Researcher: The target is the bacterial UPF0145 protein GSU2791: MIITTTPTIEGKRIVRYCGVVAGEAILGANLFKDLFANIRDMVGGRSATYERELQRARDIALRELEERAEELGATAVVGVDLDYEVMGQGNGMLMVSASGTAVVVE

The starting design is a 72-residue minibinder: SKEPVAMLLWGFEYVVGNPDEDPEIIKLFLKLFSKEDREEFRREILERATDEAYRRAAETMIKLLEEVAAEQ

Computed backbone of the complex, before any changes:
Amino acid sequence: MIITTTPTIEGKRIVRYCGVVAGEAILGANLFKDLFANIRDMVGGRSATYERELQRARDIALRELEERAEELGATAVVGVDLDYEVMGQGNGMLMVSASGTAVVVE
Amino acid sequence: SKEPVAMLLWGFEYVVGNPDEDPEIIKLFLKLFSKEDREEFRREILERATDEAYRRAAETMIKLLEEVAAEQ
Repeated sequence: MIITTTPTIEGKRIVRYCGVVAGEAILGANLFKDLFANIRDMVGGRSATYERELQRARDIALRELEERAEELGATAVVGVDLDYEVMGQGNGMLMVSASGTAVVVE
Repeated sequence: SKEPVAMLLWGFEYVVGNPDEDPEIIKLFLKLFSKEDREEFRREILERATDEAYRRAAETMIKLLEEVAAEQ
């Protein structure tokens, strides 16, 4: 399935709008504590663990979004937006959200 | 929010919950981000500083942001 941030797909026509779809993933506060514990070793953006966990969260959110689109009979998702929201006071979590419009293209 | 600013705000929430965190560790964290992202973050935490729950952490963070800017 094509998942894109653009409102359309070049060379294809939207023939049905199936609805809005979304997916989410949550990163816990313990990941951030690990970041701070190792900060002295993170010269030049070397937090491979942080980047890997953030990429995993994006992948989960996008996969959930795709599954919702498949349930609607869509062939693509357009207008995809990733959003990041801190939740919880003082021991926050990071929510990674993906949203988009499920469509059928020809 | 953009990913870098969301990360900065996540770190700010950690500092709210951990008020004794070493200022030098916080500055190293802030240095991972661009000047532009730190400036947007500063605006975000100034808005939160009107909330008493965040005021002390916001004041500390603004001081450290100024120190990082002066070192660059």

How does it sit?

Modeller: Its first helix lays M7, W10 and Y14 against the target's helical F32, with W10 also reaching strand residues L27, V86, M93 and L94. Its second helix puts I25, L28 and F29 on the target surface around F36 and I39. All structures and outcomes here come from computation, not experiment.

Researcher: Binder E13 rests on target V86 and hydrogen-bonds to the backbone of G90. Does E13→P reduce predicted affinity?

Modeller: Yes, it seems to fall sharply, and no reliable pose emerges. Proline cannot make that side-chain bond and probably disrupts the first helix too.

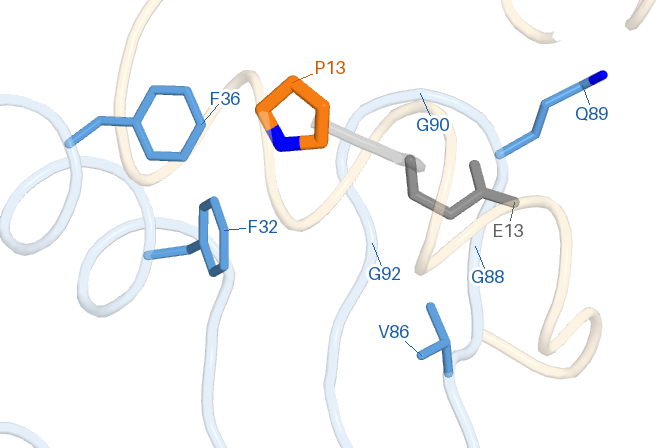
E13→P overlaid on the earlier pose near target V86 and G90, with the old side chain gray, the new one orange and target residues blue. The close-ups each come from a single predicted structure, whose polar contacts are dashed; the discussion ignores those that don't recur across predictions.

Researcher: Binder W10 touches target L27, L31, F32, V86, G92, M93 and L94, and hydrogen-bonds to G92's backbone. Is W10→L predicted to bind worse than the incumbent, the best design so far?

Modeller: No, it's predicted to be better, and becomes the incumbent. Leucine sits against target G28, A29, F32, M93 and L94. Several polar bonds go, but binder M7, L9 and Y14 gain contacts with target L54, V86 and A29 respectively. The smaller side chain may let the helix settle more snugly.

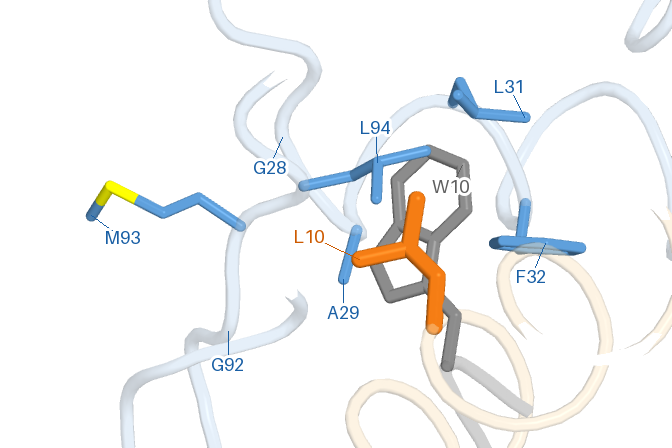
W10→L among target G28, A29, F32, M93 and L94.

Researcher: Now E3→M/Y14→V/D51→Q/Y54→L. Binder E3 touches target L54, pairs with R58 and hydrogen-bonds to Y84, while Y14 covers A29, F32, K33 and F36. Binder D51 grazes target Q89, and Y54 contacts Q89 and G88's backbone. Is this variant a stronger binder?

Modeller: No, it's predicted to be far weaker, without a dependable pose. Losing E3's charge or Y14's broad ring could each matter, but the four swaps can't be separated.

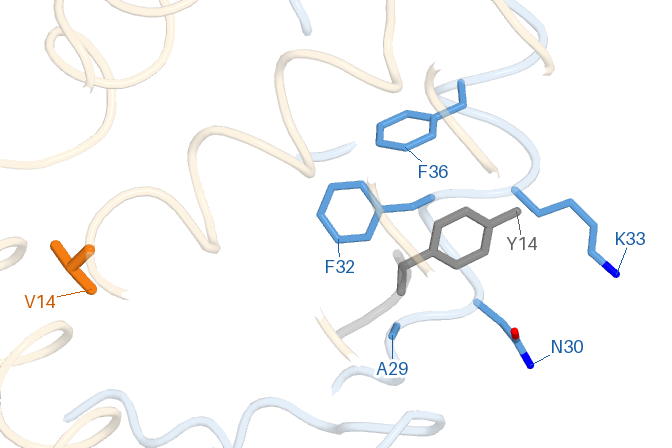
Y14→V overlaid on the earlier pose beside target A29, F32, K33 and F36.

Researcher: Take E3→L alone, replacing the glutamate that meets target L54, R58 and Y84. Does it reduce affinity?

Modeller: Yes, predicted affinity drops steeply, and the binder's placement becomes uncertain. Leucine offers a nonpolar surface but cannot pair with R58 or hydrogen-bond to Y84, which suggests the acidic tip matters.

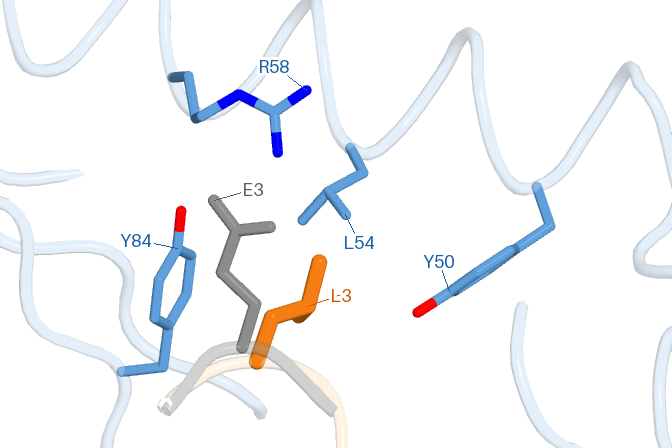
E3→L near target Y50, L54, R58 and Y84.

Researcher: Binder E13 now bonds to target G90's backbone and touches G92, and binder L28 lies against I39 and R40. Is E13→R/L28→K worse at binding than the incumbent?

Modeller: Yes, far worse in the prediction, with no trustworthy pose. Arginine changes the length and charge facing the target's loop, and lysine brings a positive charge near target R40. Either might be responsible.

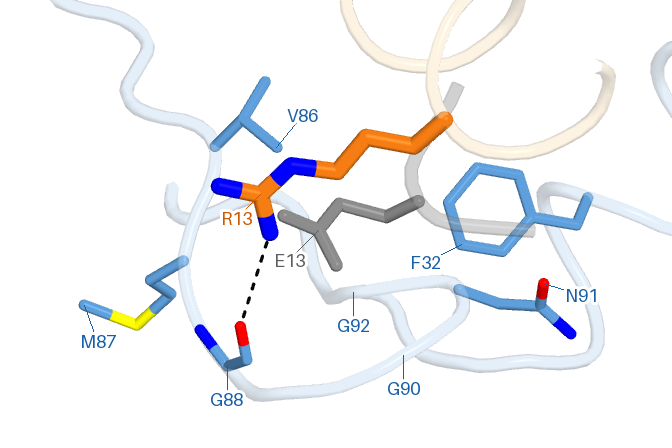
E13→R beside target V86, G90, N91 and G92.

Researcher: E3→Q/L32→A alters the binder's partner for target R58 and Y84, plus a leucine that only brushes target I39, S47 and Y50. Is it a stronger binder?

Modeller: No, it's expected to be much weaker, and its pose is unresolved. Glutamine keeps glutamate's shape without its charge, so this fits a need for an acid at position 3, though shortening L32 may contribute.

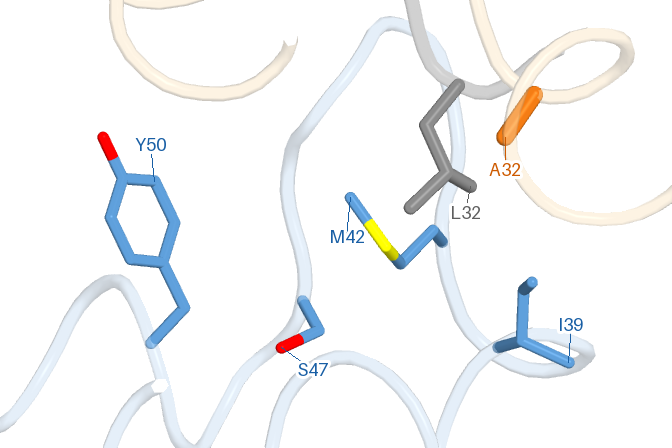
L32→A near target I39, M42, S47 and Y50.

Researcher: Binder L10 nestles among target G28, A29, F32, M93 and L94. Does L10→M reduce affinity?

Modeller: Yes, the predicted loss is large, and no convincing pose remains. Being hydrophobic is evidently not enough. Methionine's flexible chain may fill the site less firmly than branched leucine or a rigid ring.

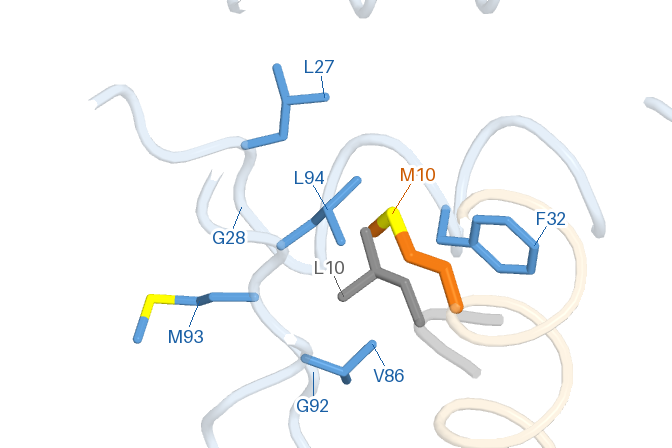
L10→M among target L27, F32, G92, M93 and L94.

Researcher: Binder S1 skims target D83 and Y84, and binder F33 leans on Y50. Is S1→N/F33→W worse at binding than the incumbent?

Modeller: Yes, it's modelled as far worse, with no settled placement. Tryptophan might be too bulky beside Y50, but the swap at the chain's tip can't be excluded.

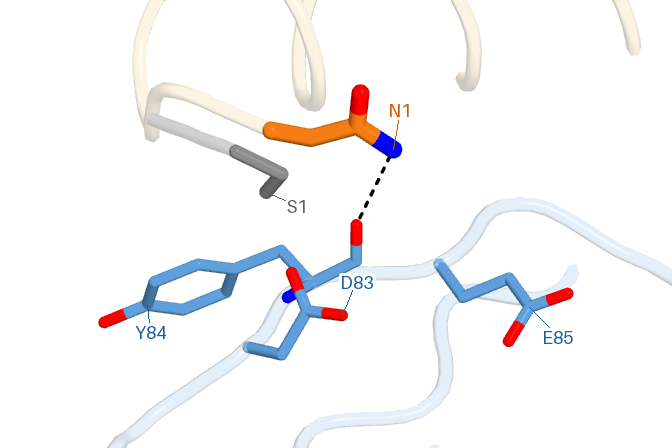
S1→N near target D83, Y84 and E85.

Researcher: L10→F/Y54→H changes the binder leucine beside target F32 and M93, and the tyrosine that touches Q89 and bonds to G88's backbone. Is it a stronger binder?

Modeller: No, it's predicted to bind about as well, so the incumbent stays. Phenylalanine keeps leucine's contacts and adds target L27, L31 and G92, while histidine hardly reaches Q89. Binder L9 loses target V86, and Y14 loses K33. The site seems to accept a ring, though gains and losses may be cancelling.

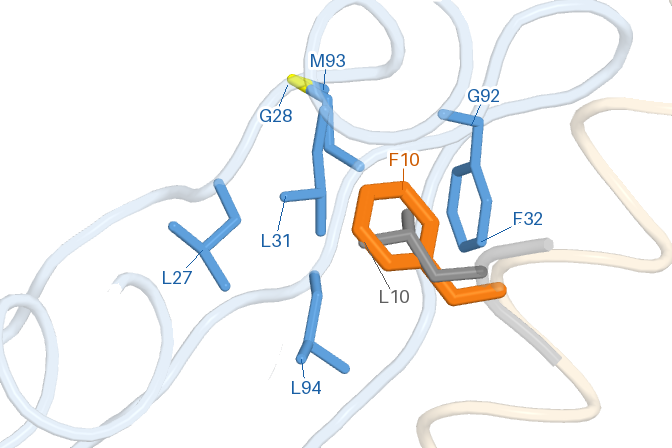
L10→F among target L27, L31, F32, M93 and L94.

Researcher: Consider P4→K/I25→E/I26→F/F33→E. Binder P4 has no lasting contact, I25 touches target F36, I39 and R40, I26 grazes F36, and F33 rests on Y50. Does this reduce affinity?

Modeller: No, predicted affinity increases, and this is the new incumbent. Binder K4 forms a salt bridge with target E51, and E25 forms one with R40 while still touching F36 and I39. Binder F26 presses on target F36, and E33 hydrogen-bonds to Y50. Binder D22's bridge to R40 disappears, so E25 takes over that role. Matched charges and added aromatic packing plausibly help, but no swap can be credited alone.

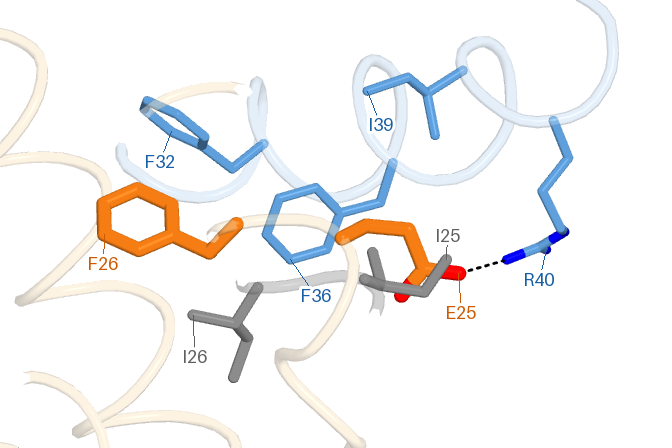
I25→E/I26→F beside target F32, F36, I39 and R40.

Researcher: Binder L32 now makes only glancing contact with target T49. Is L32→Y worse at binding than the incumbent?

Modeller: Yes, the prediction is worse. A backbone hydrogen bond to target R46 appears, but binder E25 loses contact with I39. The larger ring may nudge the second helix out of place.

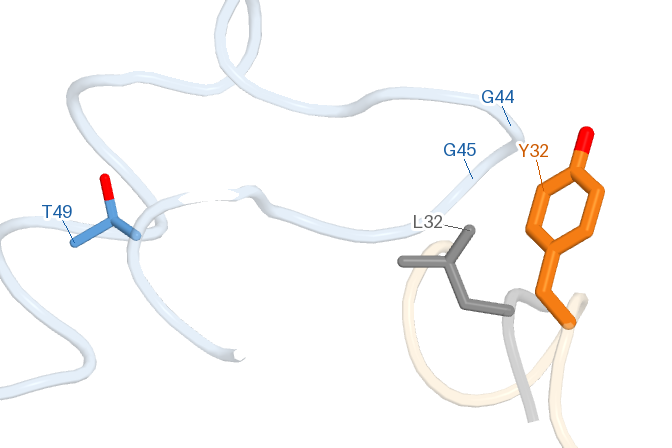
L32→Y near target G44, G45 and T49.

Researcher: In K31→R/E33→F, binder K31 has no consistent target contact, and E33 hydrogen-bonds to target Y50. Is this variant a stronger binder?

Modeller: Yes, it's predicted to be stronger and becomes the incumbent. The restored F33 lies against Y50, while R31 still finds no regular partner. Binder M7 trades target L94 for L31, binder L28 gains R40, and K4's bridge to E51 goes. Aromatic packing on Y50 is the likelier explanation, although arginine could act indirectly.

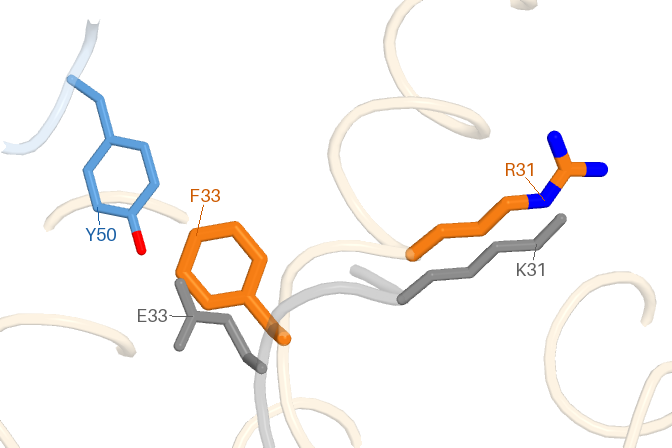
E33→F/K31→R, with target Y50.

Researcher: Now E3→D/G11→A/E25→P/F29→A. Binder E3 touches target L54 and Y84, G11 skims F32, and E25 meets F36, I39 and R40. Binder F29 spans target F32, L35, F36, I39 and Y50. Does this reduce affinity?

Modeller: Yes, predicted affinity falls a long way. Binder D3 pairs with target R58 and A11 contacts F32, but P25 keeps only F36, and A29 scarcely reaches even that. Binder Y14 also loses target F32. Removing F29's ring and the R40 bridge, with proline in a helix, probably outweighs the gains.

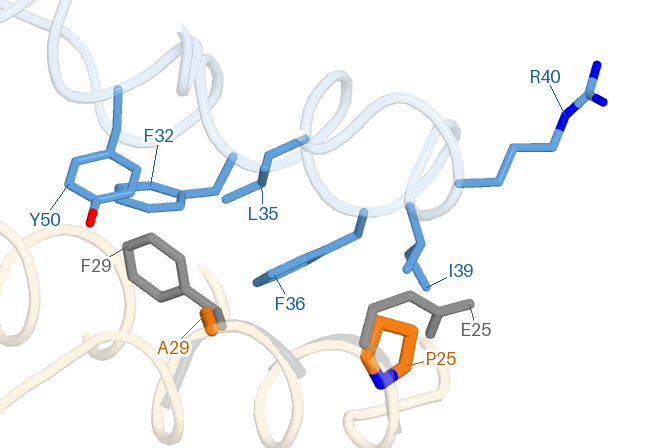
F29→A/E25→P facing target F32, L35, F36, I39, R40 and Y50.

Researcher: Binder Y54 now only brushes target G88 and Q89. Is Y54→H alone worse at binding than the incumbent?

Modeller: Yes, it's computed to be far worse. Histidine rests on Q89, and binder A6 and F26 gain contacts, but M7 loses target L31 and F32, and L10 loses L27. The local contacts don't explain so large a drop. This swap was tolerated alongside L10→F earlier, so context appears to matter.

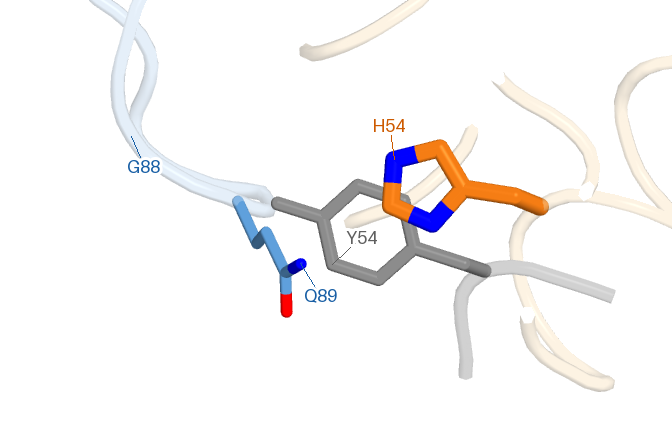
Y54→H beside target G88 and Q89.

Researcher: For K4→Q/M7→W/F26→L/L28→I, binder K4 has no stable contact and M7 lies among target L31, F32, Y50 and L54. Binder F26 touches target F36, and L28 touches I39 and R40. Is it a stronger binder?

Modeller: No, it's predicted to be far weaker, lacking a credible pose. Tryptophan could overcrowd M7's site, although the changes in the second helix may share the blame.

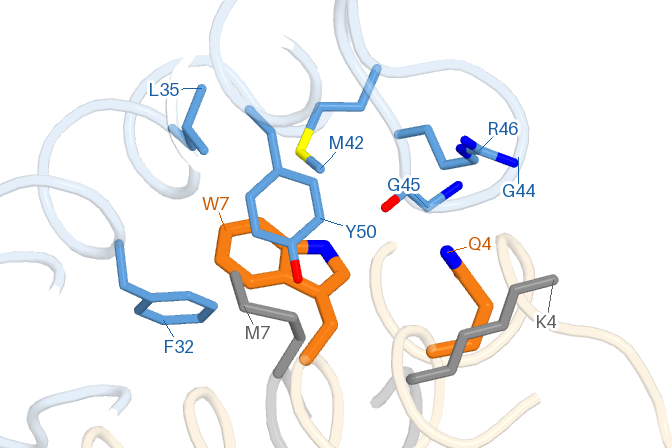
M7→W/K4→Q, with target F32, L35, R46 and Y50.

Researcher: Binder E13 now rests on target G92. Does E13→D reduce affinity?

Modeller: Yes, the predicted decrease is large, with no clear pose. Aspartate keeps the charge but is shorter and less suited to helices, so reach or helix stability probably matters here.

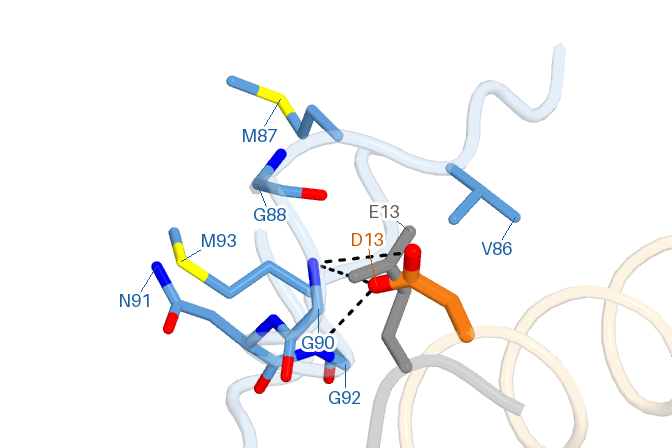
E13→D near target V86, G90, N91 and G92.

Researcher: Which design is best overall?

Modeller: The incumbent carrying P4→K/W10→L/I25→E/I26→F/K31→R: SKEKVAMLLLGFEYVVGNPDEDPEEFKLFLRLFSKEDREEFRREILERATDEAYRRAAETMIKLLEEVAAEQ

It is predicted to bind far better than the start, with a confidently modelled interface.

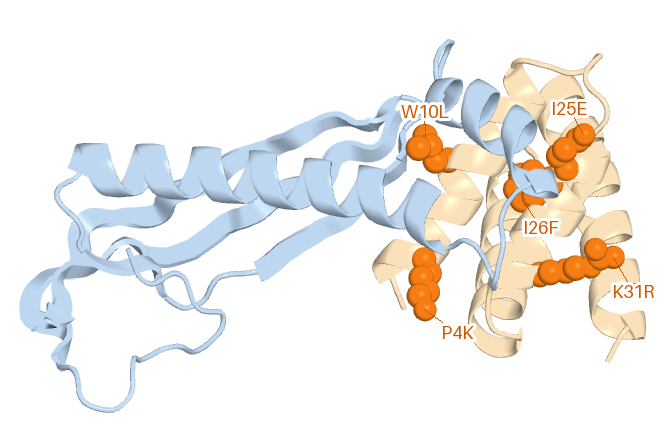
The final complex, with the target pale blue, the binder pale orange and side chains differing from the start as orange spheres.

Researcher: What does this target want from a binder?

Modeller: The predictions favor two helices covering the hydrophobic surface around target F32 and F36. On the binder's first helix, that means leucine at 10 against target M93 and L94, flanked by M7 and Y14. Glutamate is preferred at 3, beside target Y84 and R58, although its salt bridge is absent from the final model, and at 13, against the loop at G92.

Along and just after the binder's second helix, they favor phenylalanines at 26, 29 and 33 facing target F36 and Y50, leucine at 28 on I39, and glutamate at 25 pairing with R40. That evidence is less direct, because it comes from combined swaps.

They disfavor uncharged residues at binder position 3, methionine at 10, proline or aspartate at 13, tyrosine at 32 and, in the final design, histidine at 54. Even conservative swaps can be costly, and an extra contact need not mean better predicted binding.